# Interface mutations in a minibinder against a DUF1805 protein

The target was a DUF1805 domain-containing protein from Bacteroidota, represented by the sequence: MNFEGKEFTAYSIPTTNTNVLLIEAEKGMLGCGYLNIEIANKVNDVCAIVTGVKTPDDMLSAKVVAVSNEAAKMGIKEGMTGKEALLLMS

The starting design was a helical minibinder of 67 residues: SSNLTKKERKHFRMLAFLYATIPSVIFLLRAANAMGVSDKAIKEMIKESDDPEFKEALKEVLEIRNQ

Computed backbone of the complex, before any changes:
Amino acid sequence: MNFEGKEFTAYSIPTTNTNVLLIEAEKGMLGCGYLNIEIANKVNDVCAIVTGVKTPDDMLSAKVVAVSNEAAKMGIKEGMTGKEALLLMS
Amino acid sequence: SSNLTKKERKHFRMLAFLYATIPSVIFLLRAANAMGVSDKAIKEMIKESDDPEFKEALKEVLEIRNQ
């Protein structure tokens, strides 16, 4: 995925009943609701979570519902779009 | 000094995070395959990891890939 001159890599990894969705940025990642923000905080990762998504493209327009402590330091906030969060962690 | 590239180090952190969330060797294998993580990179991750359970899961991924 490329936008605003920056490259992002999307992953869709199947489980038994769904897919775990991730988008990798230069300095962090955007994850789906399957992920736990407390685990990201435990290891000091830059992470934001969106929910209600079926594809990586859905994640770009979805609203961030959780932000790790390190992601917050980059200005990432609940309620912004996944795209806005990805640009801030790039 | 590290034998992992910048991209491989990101994958190492992502795989560790995913295994902490979903402690399944099969899921770890699928994640490593989706990310294009080489056997060589996995061997370096095994050497670098301080988590015995994660190290063992990575060894099992290599075993599955080489069978």

The target site comprised a hydrophobic surface, including Tyr11, Ile13, Val20, Leu22, Met29, Leu35 and Ile39, and the acidic residues Glu24, Glu26 and Asp45. The binder engaged it through its first two helices. Below, residues belong to the binder unless assigned to the target. Nothing was assayed; all structures and effects on binding were predicted by a model.

(1) The first variant carried arginine in place of Ile26, asparagine in place of Arg30 and glutamine in place of Asn66, and the predicted consequence was a gain in binding. In helix 2, Asn30 kept the hydrogen bond to the backbone of target Pro14 and added packing against that residue. Positions 26 and 66 had no stable target contact before or after. All three mutations were retained, their separate contributions unknown.

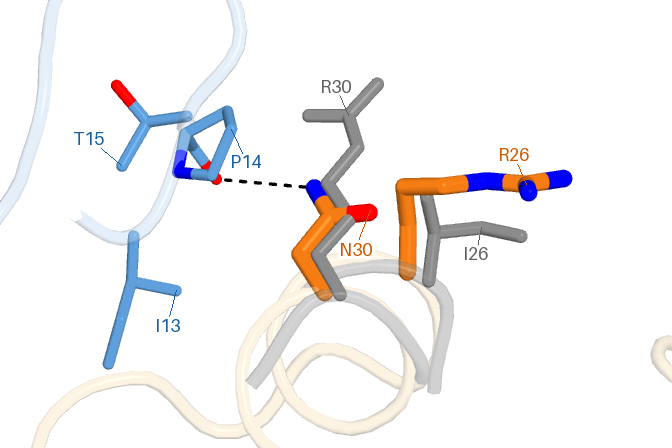
Asparagine in place of Arg30 and arginine in place of Ile26, with target Ile13, Pro14 and Thr15 (old side chains gray, new orange, target blue). In every panel, a dashed line is a polar contact in that particular model; some don't hold up in repeat predictions, and the text doesn't count them.

(2) With leucine in place of Ala31 and proline in place of Met35, the binder was predicted to hold the target far more loosely than the best design so far. The original helix 2 residues had rested against target Ile13 and Tyr11, respectively, and the variant could not be placed reliably. Proline may have disrupted the helix, or leucine crowded the interface. Both were discarded.

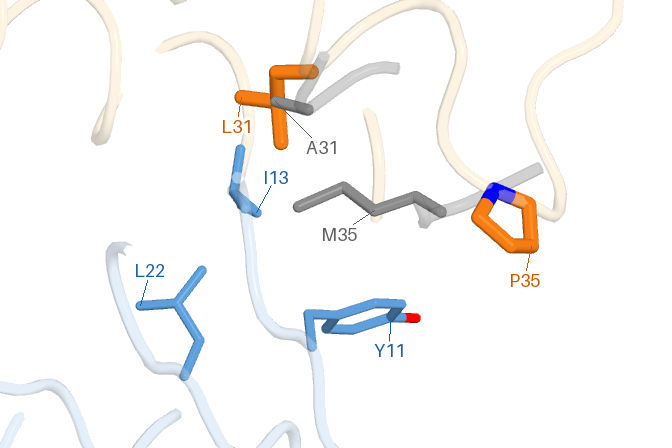
Proline in place of Met35 and leucine in place of Ala31, overlaid on the earlier design's pose, with target Tyr11, Ile13 and Leu22.

(3) The complex with phenylalanine in place of Thr21, methionine in place of Phe27 and leucine in place of Asn30 was computed to be much weaker than that of the best design so far. No dependable binding mode emerged, and the variant was dropped. It had replaced side chains that contacted target Leu35 and the target's Ile13 to Thr15 stretch, so several causes were possible.

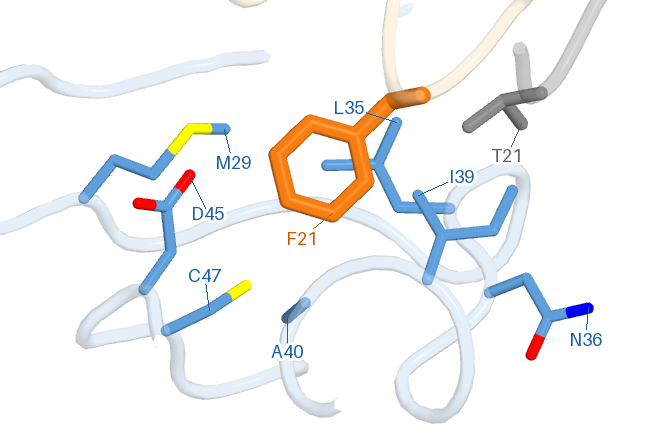
Phenylalanine in place of Thr21, with target Leu35, Asn36 and Ile39.

(4) Judged against the best design so far, tyrosine in place of Asn30 with leucine in place of Met35 greatly diminished predicted binding. The original residues had contacted target Pro14 and Tyr11, respectively, but the variant's position was too uncertain for contacts to explain the loss. Neither mutation was kept.

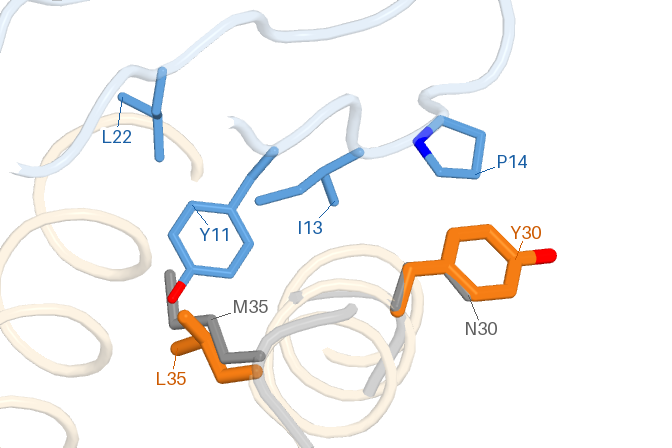
Tyrosine in place of Asn30 and leucine in place of Met35, with target Tyr11, Ile13 and Pro14.

(5) Giving the binder asparagine in place of Thr21, glycine in place of Pro23 and phenylalanine in place of Met35 improved predicted binding. In helix 1, Asn21 preserved the contact with target Leu35, reached target Ile39 and hydrogen-bonded to the backbone of target Asn36. Phe35 extended methionine's contact with target Tyr11 to target Ile13 and Leu22, as a broad ring might on a hydrophobic strand surface. Loop position 23 remained off the interface, and Met14 lost contact with target Met29. The three mutations were carried forward together.

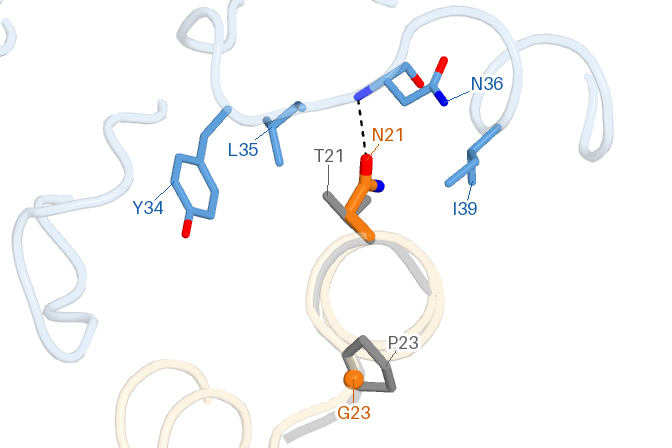
Asparagine in place of Thr21 and glycine in place of Pro23, with target Leu35, Asn36 and Ile39.

(6) The modeled complex suggested that arginine in place of Lys10 with glutamine in place of Asn21 loosened binding. In helix 1, Arg10 formed salt bridges with target Glu24 and Glu26 but lacked lysine's hydrogen bonds to the backbone of target Ala25 and Glu26. Gln21 preserved asparagine's contacts. The lost bonds or the longer amide may have been costly, and the pair was rejected.

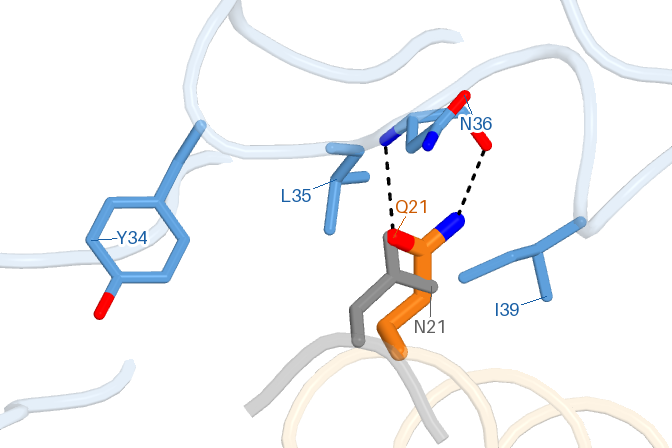
Glutamine in place of Asn21, with target Leu35, Asn36 and Ile39.

(7) For arginine in place of Lys6 and glutamate in place of Lys10, the predicted consequence was a loss of binding. Their respective salt bridges to target Glu26 and Glu24 disappeared, and Glu10 lay close to target Glu24, where repulsion was likely. A new bridge from Lys7 to that glutamate apparently did not compensate. Both lysines stayed.

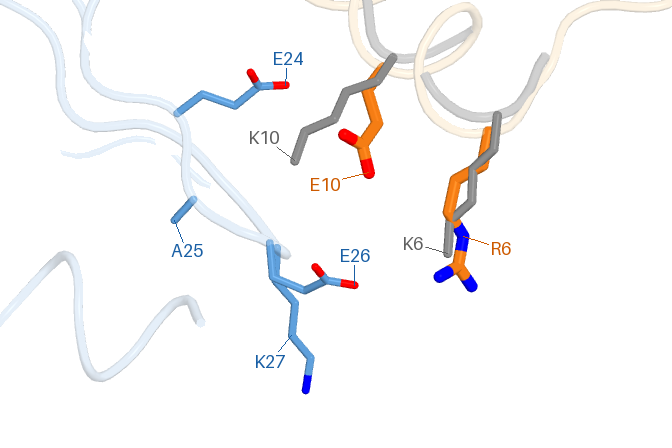
Glutamate in place of Lys10 and arginine in place of Lys6, with target Glu24 and Glu26.

(8) With phenylalanine in place of Leu18, the binder was expected to hold on far more loosely than the best design so far. Leucine in helix 1 had packed against target Leu22, while the ring also reached target Ile13 and Leu35. These added contacts did not explain the loss, although the ring may have been too bulky to fit without strain. Leucine was retained.

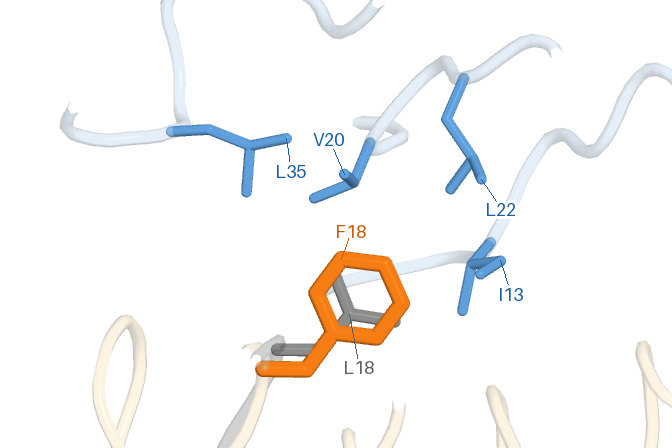
Phenylalanine in place of Leu18, with target Ile13, Leu22 and Leu35.

(9) The variant with asparagine in place of Arg13 and tyrosine in place of Ala20 was predicted to bind about as tightly as the best design so far. Helix 1 lost its salt bridge to target Asp45, while Tyr20 lay against target Val43, whereas alanine had only grazed target Ile39. Loss and gain may have canceled, and the variant was not adopted.

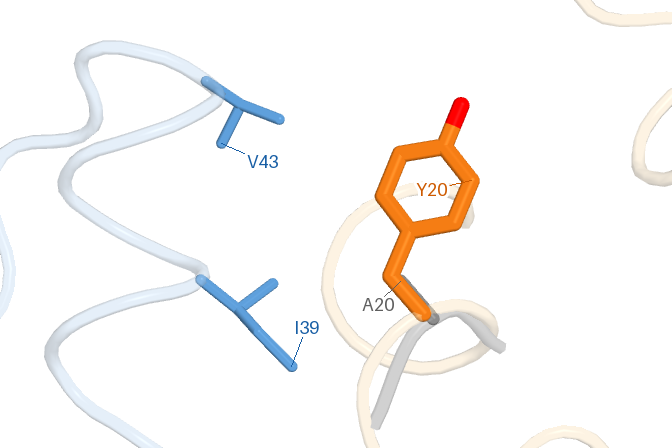
Tyrosine in place of Ala20, with target Ile39 and Val43.

(10) Relative to the best design so far, tryptophan in place of Asn21 sharply diminished computed binding. The model found no convincing placement, and the mutation was discarded. An indole was probably too large for the space where the small amide had met the backbone of target Asn36.

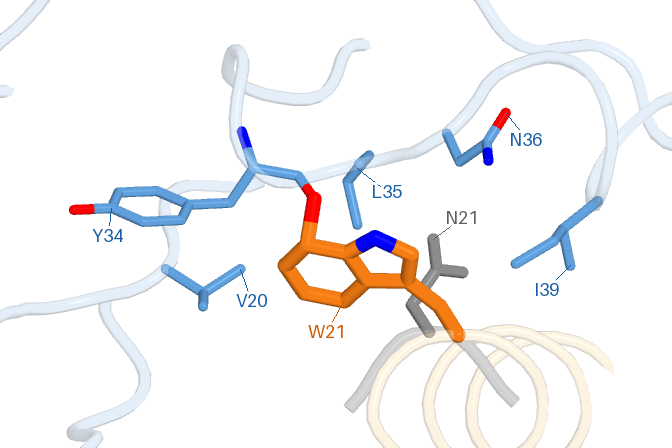
Tryptophan in place of Asn21, with target Leu35, Asn36 and Ile39.

(11) Were the binder to take threonine in place of Asn21, valine in place of Arg26 and arginine in place of Asn30, the predicted result would be weaker binding. Thr21 still touched target Leu35 but gave up target Ile39 and the bond to target Asn36, a plausible cause. Position 26 stayed off the interface, and Arg30 kept the backbone bond to target Pro14 without the packing. The variant was set aside.

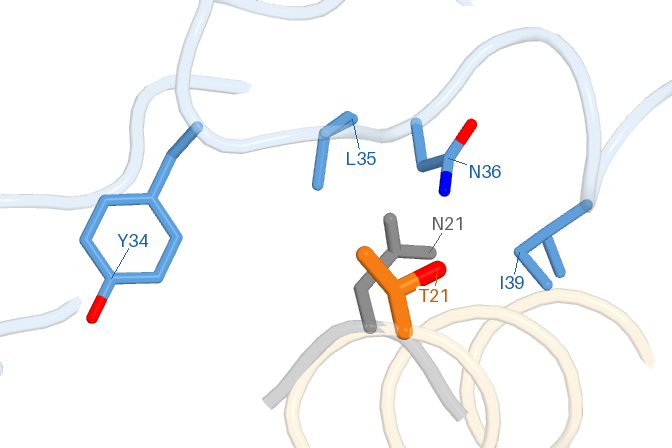
Threonine in place of Asn21, with target Leu35, Asn36 and Ile39.

(12) Modeling suggested that asparagine in place of His11 with arginine in place of Asn30 left binding essentially unchanged. Helix 1 lost its hydrogen bond to target Tyr11, the Lys10 salt bridge moved from target Glu24 to target Glu26, and Ala34 replaced Ala31 against target Ile13. Opposing effects could have been hidden in this pair, which was not kept.

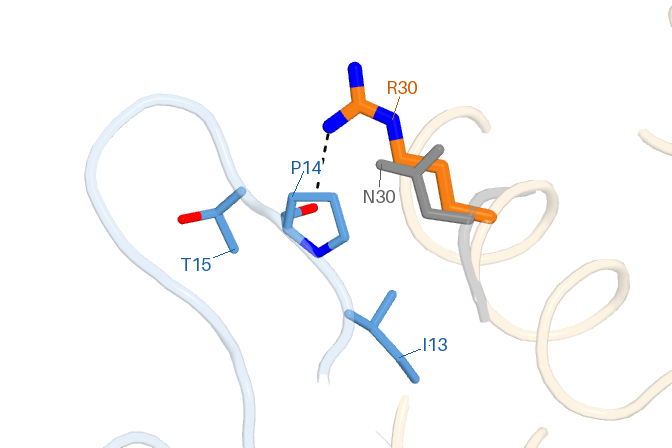
Arginine in place of Asn30, with target Ile13, Pro14 and Thr15.

(13) Leucine in place of Lys10 with alanine in place of Phe12 brought a predicted gain in binding. Leu10 still packed against target Glu24, without lysine's salt bridge or backbone bonds, and neither residue at position 12 made a lasting target contact. His11 gained a hydrogen bond to target Glu24, Arg13 gained one to the backbone of target Val43, and Met14 regained target Met29. Helix 1 may thus have settled more favorably. Both mutations were carried forward.

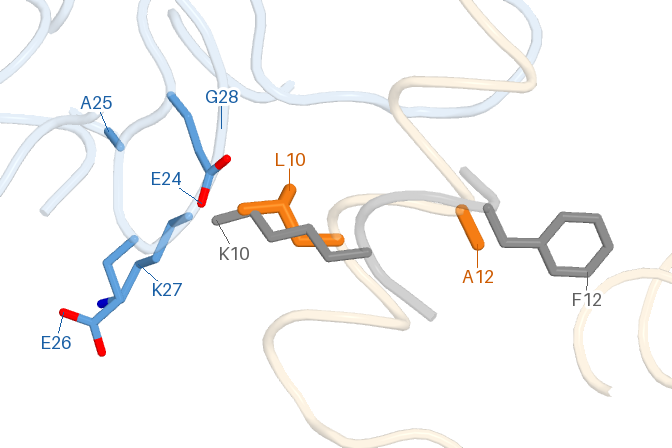
Leucine in place of Lys10 and alanine in place of Phe12, with target Glu24 through Gly28.

(14) With arginine in place of Asn30 as its sole mutation, the binder was predicted to hold on more tightly than the best design so far. Arg30 retained the backbone bond to target Pro14 but not the packing, and target Ile13 again exchanged Ala31 for Ala34, suggesting a small shift of helix 2. The reversion was kept. It cautioned against crediting Asn30 for the gain in variant 1, although the surrounding sequence had since changed.

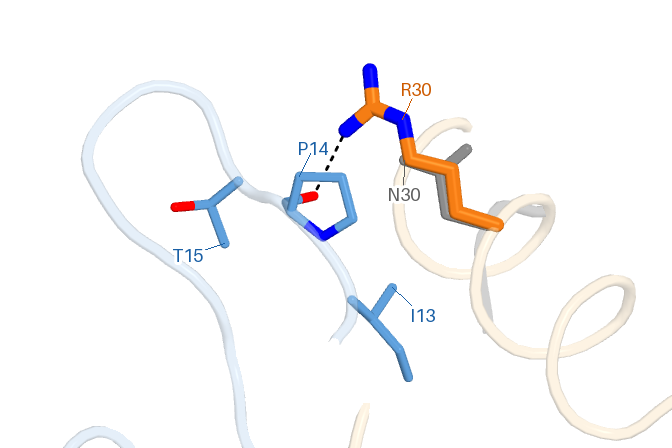
Arginine in place of Asn30, with target Ile13, Pro14 and Thr15.

(15) The complex with glutamine in place of Ile22 was computed to be less tight than that of the best design so far. Isoleucine, at the end of helix 1, had packed against target Tyr34. Glutamine only brushed that ring and target Thr15 and Val20, and Ala34 lost target Ile13. A flexible polar side chain seemed a poor substitute for hydrophobic packing, and Ile22 stayed.

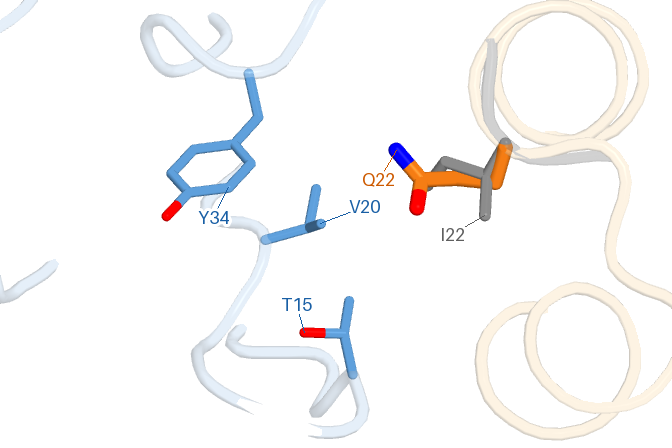
Glutamine in place of Ile22, with target Thr15, Val20 and Tyr34.

(16) Against the best design so far, tyrosine in place of Phe17 with histidine in place of Phe27 conferred far weaker predicted binding. Phe17 in helix 1 had lain among target Met29, Leu35, Ile39, Ala40 and Cys47, and Phe27 in helix 2 against target Ile13, Pro14, Thr15 and Val20. The variant had no reliable pose and was rejected. More polar rings probably suited these largely nonpolar patches poorly, though neither mutation was examined alone.

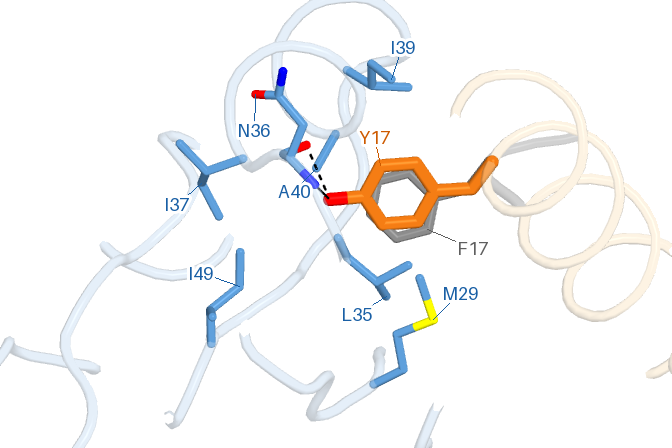
Tyrosine in place of Phe17, with target Met29, Leu35, Ile39 and Ala40.

(17) Introducing arginine in place of Leu10 and asparagine in place of Arg30 resulted in a predicted loss of binding. Arg10 formed salt bridges with target Glu24 and Glu26, and Asn30 packed against target Pro14. However, Arg13 lost its bond to target Val43, Ile22 left target Tyr34, and Phe27 left target Pro14. The added charge pairs apparently did not offset these losses, and neither mutation was kept.

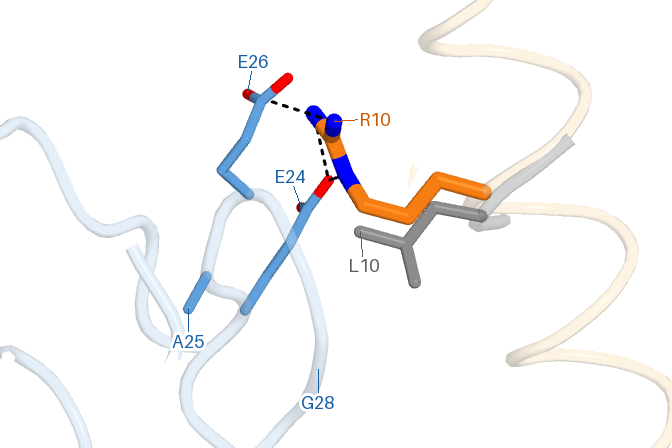
Arginine in place of Leu10, with target Glu24, Glu26 and Gly28.

The best design overall was variant 14: SSNLTKKERLHARMLAFLYANIGSVRFLLRAANAFGVSDKAIKEMIKESDDPEFKEALKEVLEIRQQ

It differed from the start by Leu10, Ala12, Asn21, Gly23, Arg26, Phe35 and Gln66, and was predicted to bind far better, with a confidently modeled interface.

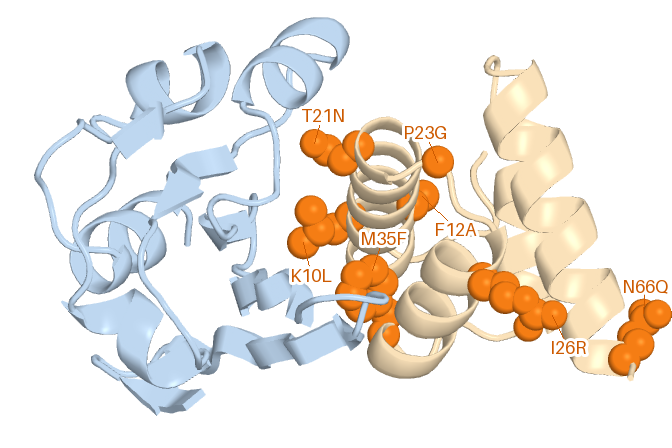
The final complex, with the target pale blue, the binder pale orange and side chains that differ from the start as orange spheres.

The predictions favored a hydrophobic interface built on phenylalanines at binder positions 17, 27 and 35, supported by Met14, Leu18 and Ile22. They also favored polar side chains that reached the target backbone: a short amide at 21 for target Asn36, and arginines at 30 and 13 for target Pro14 and Val43, with Arg13 also pairing with target Asp45. Beside target Glu24, the preferred design used Leu10 for packing and His11 for hydrogen bonding, whereas every variant with arginine or glutamate at 10 fared worse. The clearest changes to avoid were phenylalanine at 18, tryptophan at 21 and glutamine at 22. More polar rings at 17 and 27 and proline at 35 were also disfavored, on the weaker evidence of combined mutations.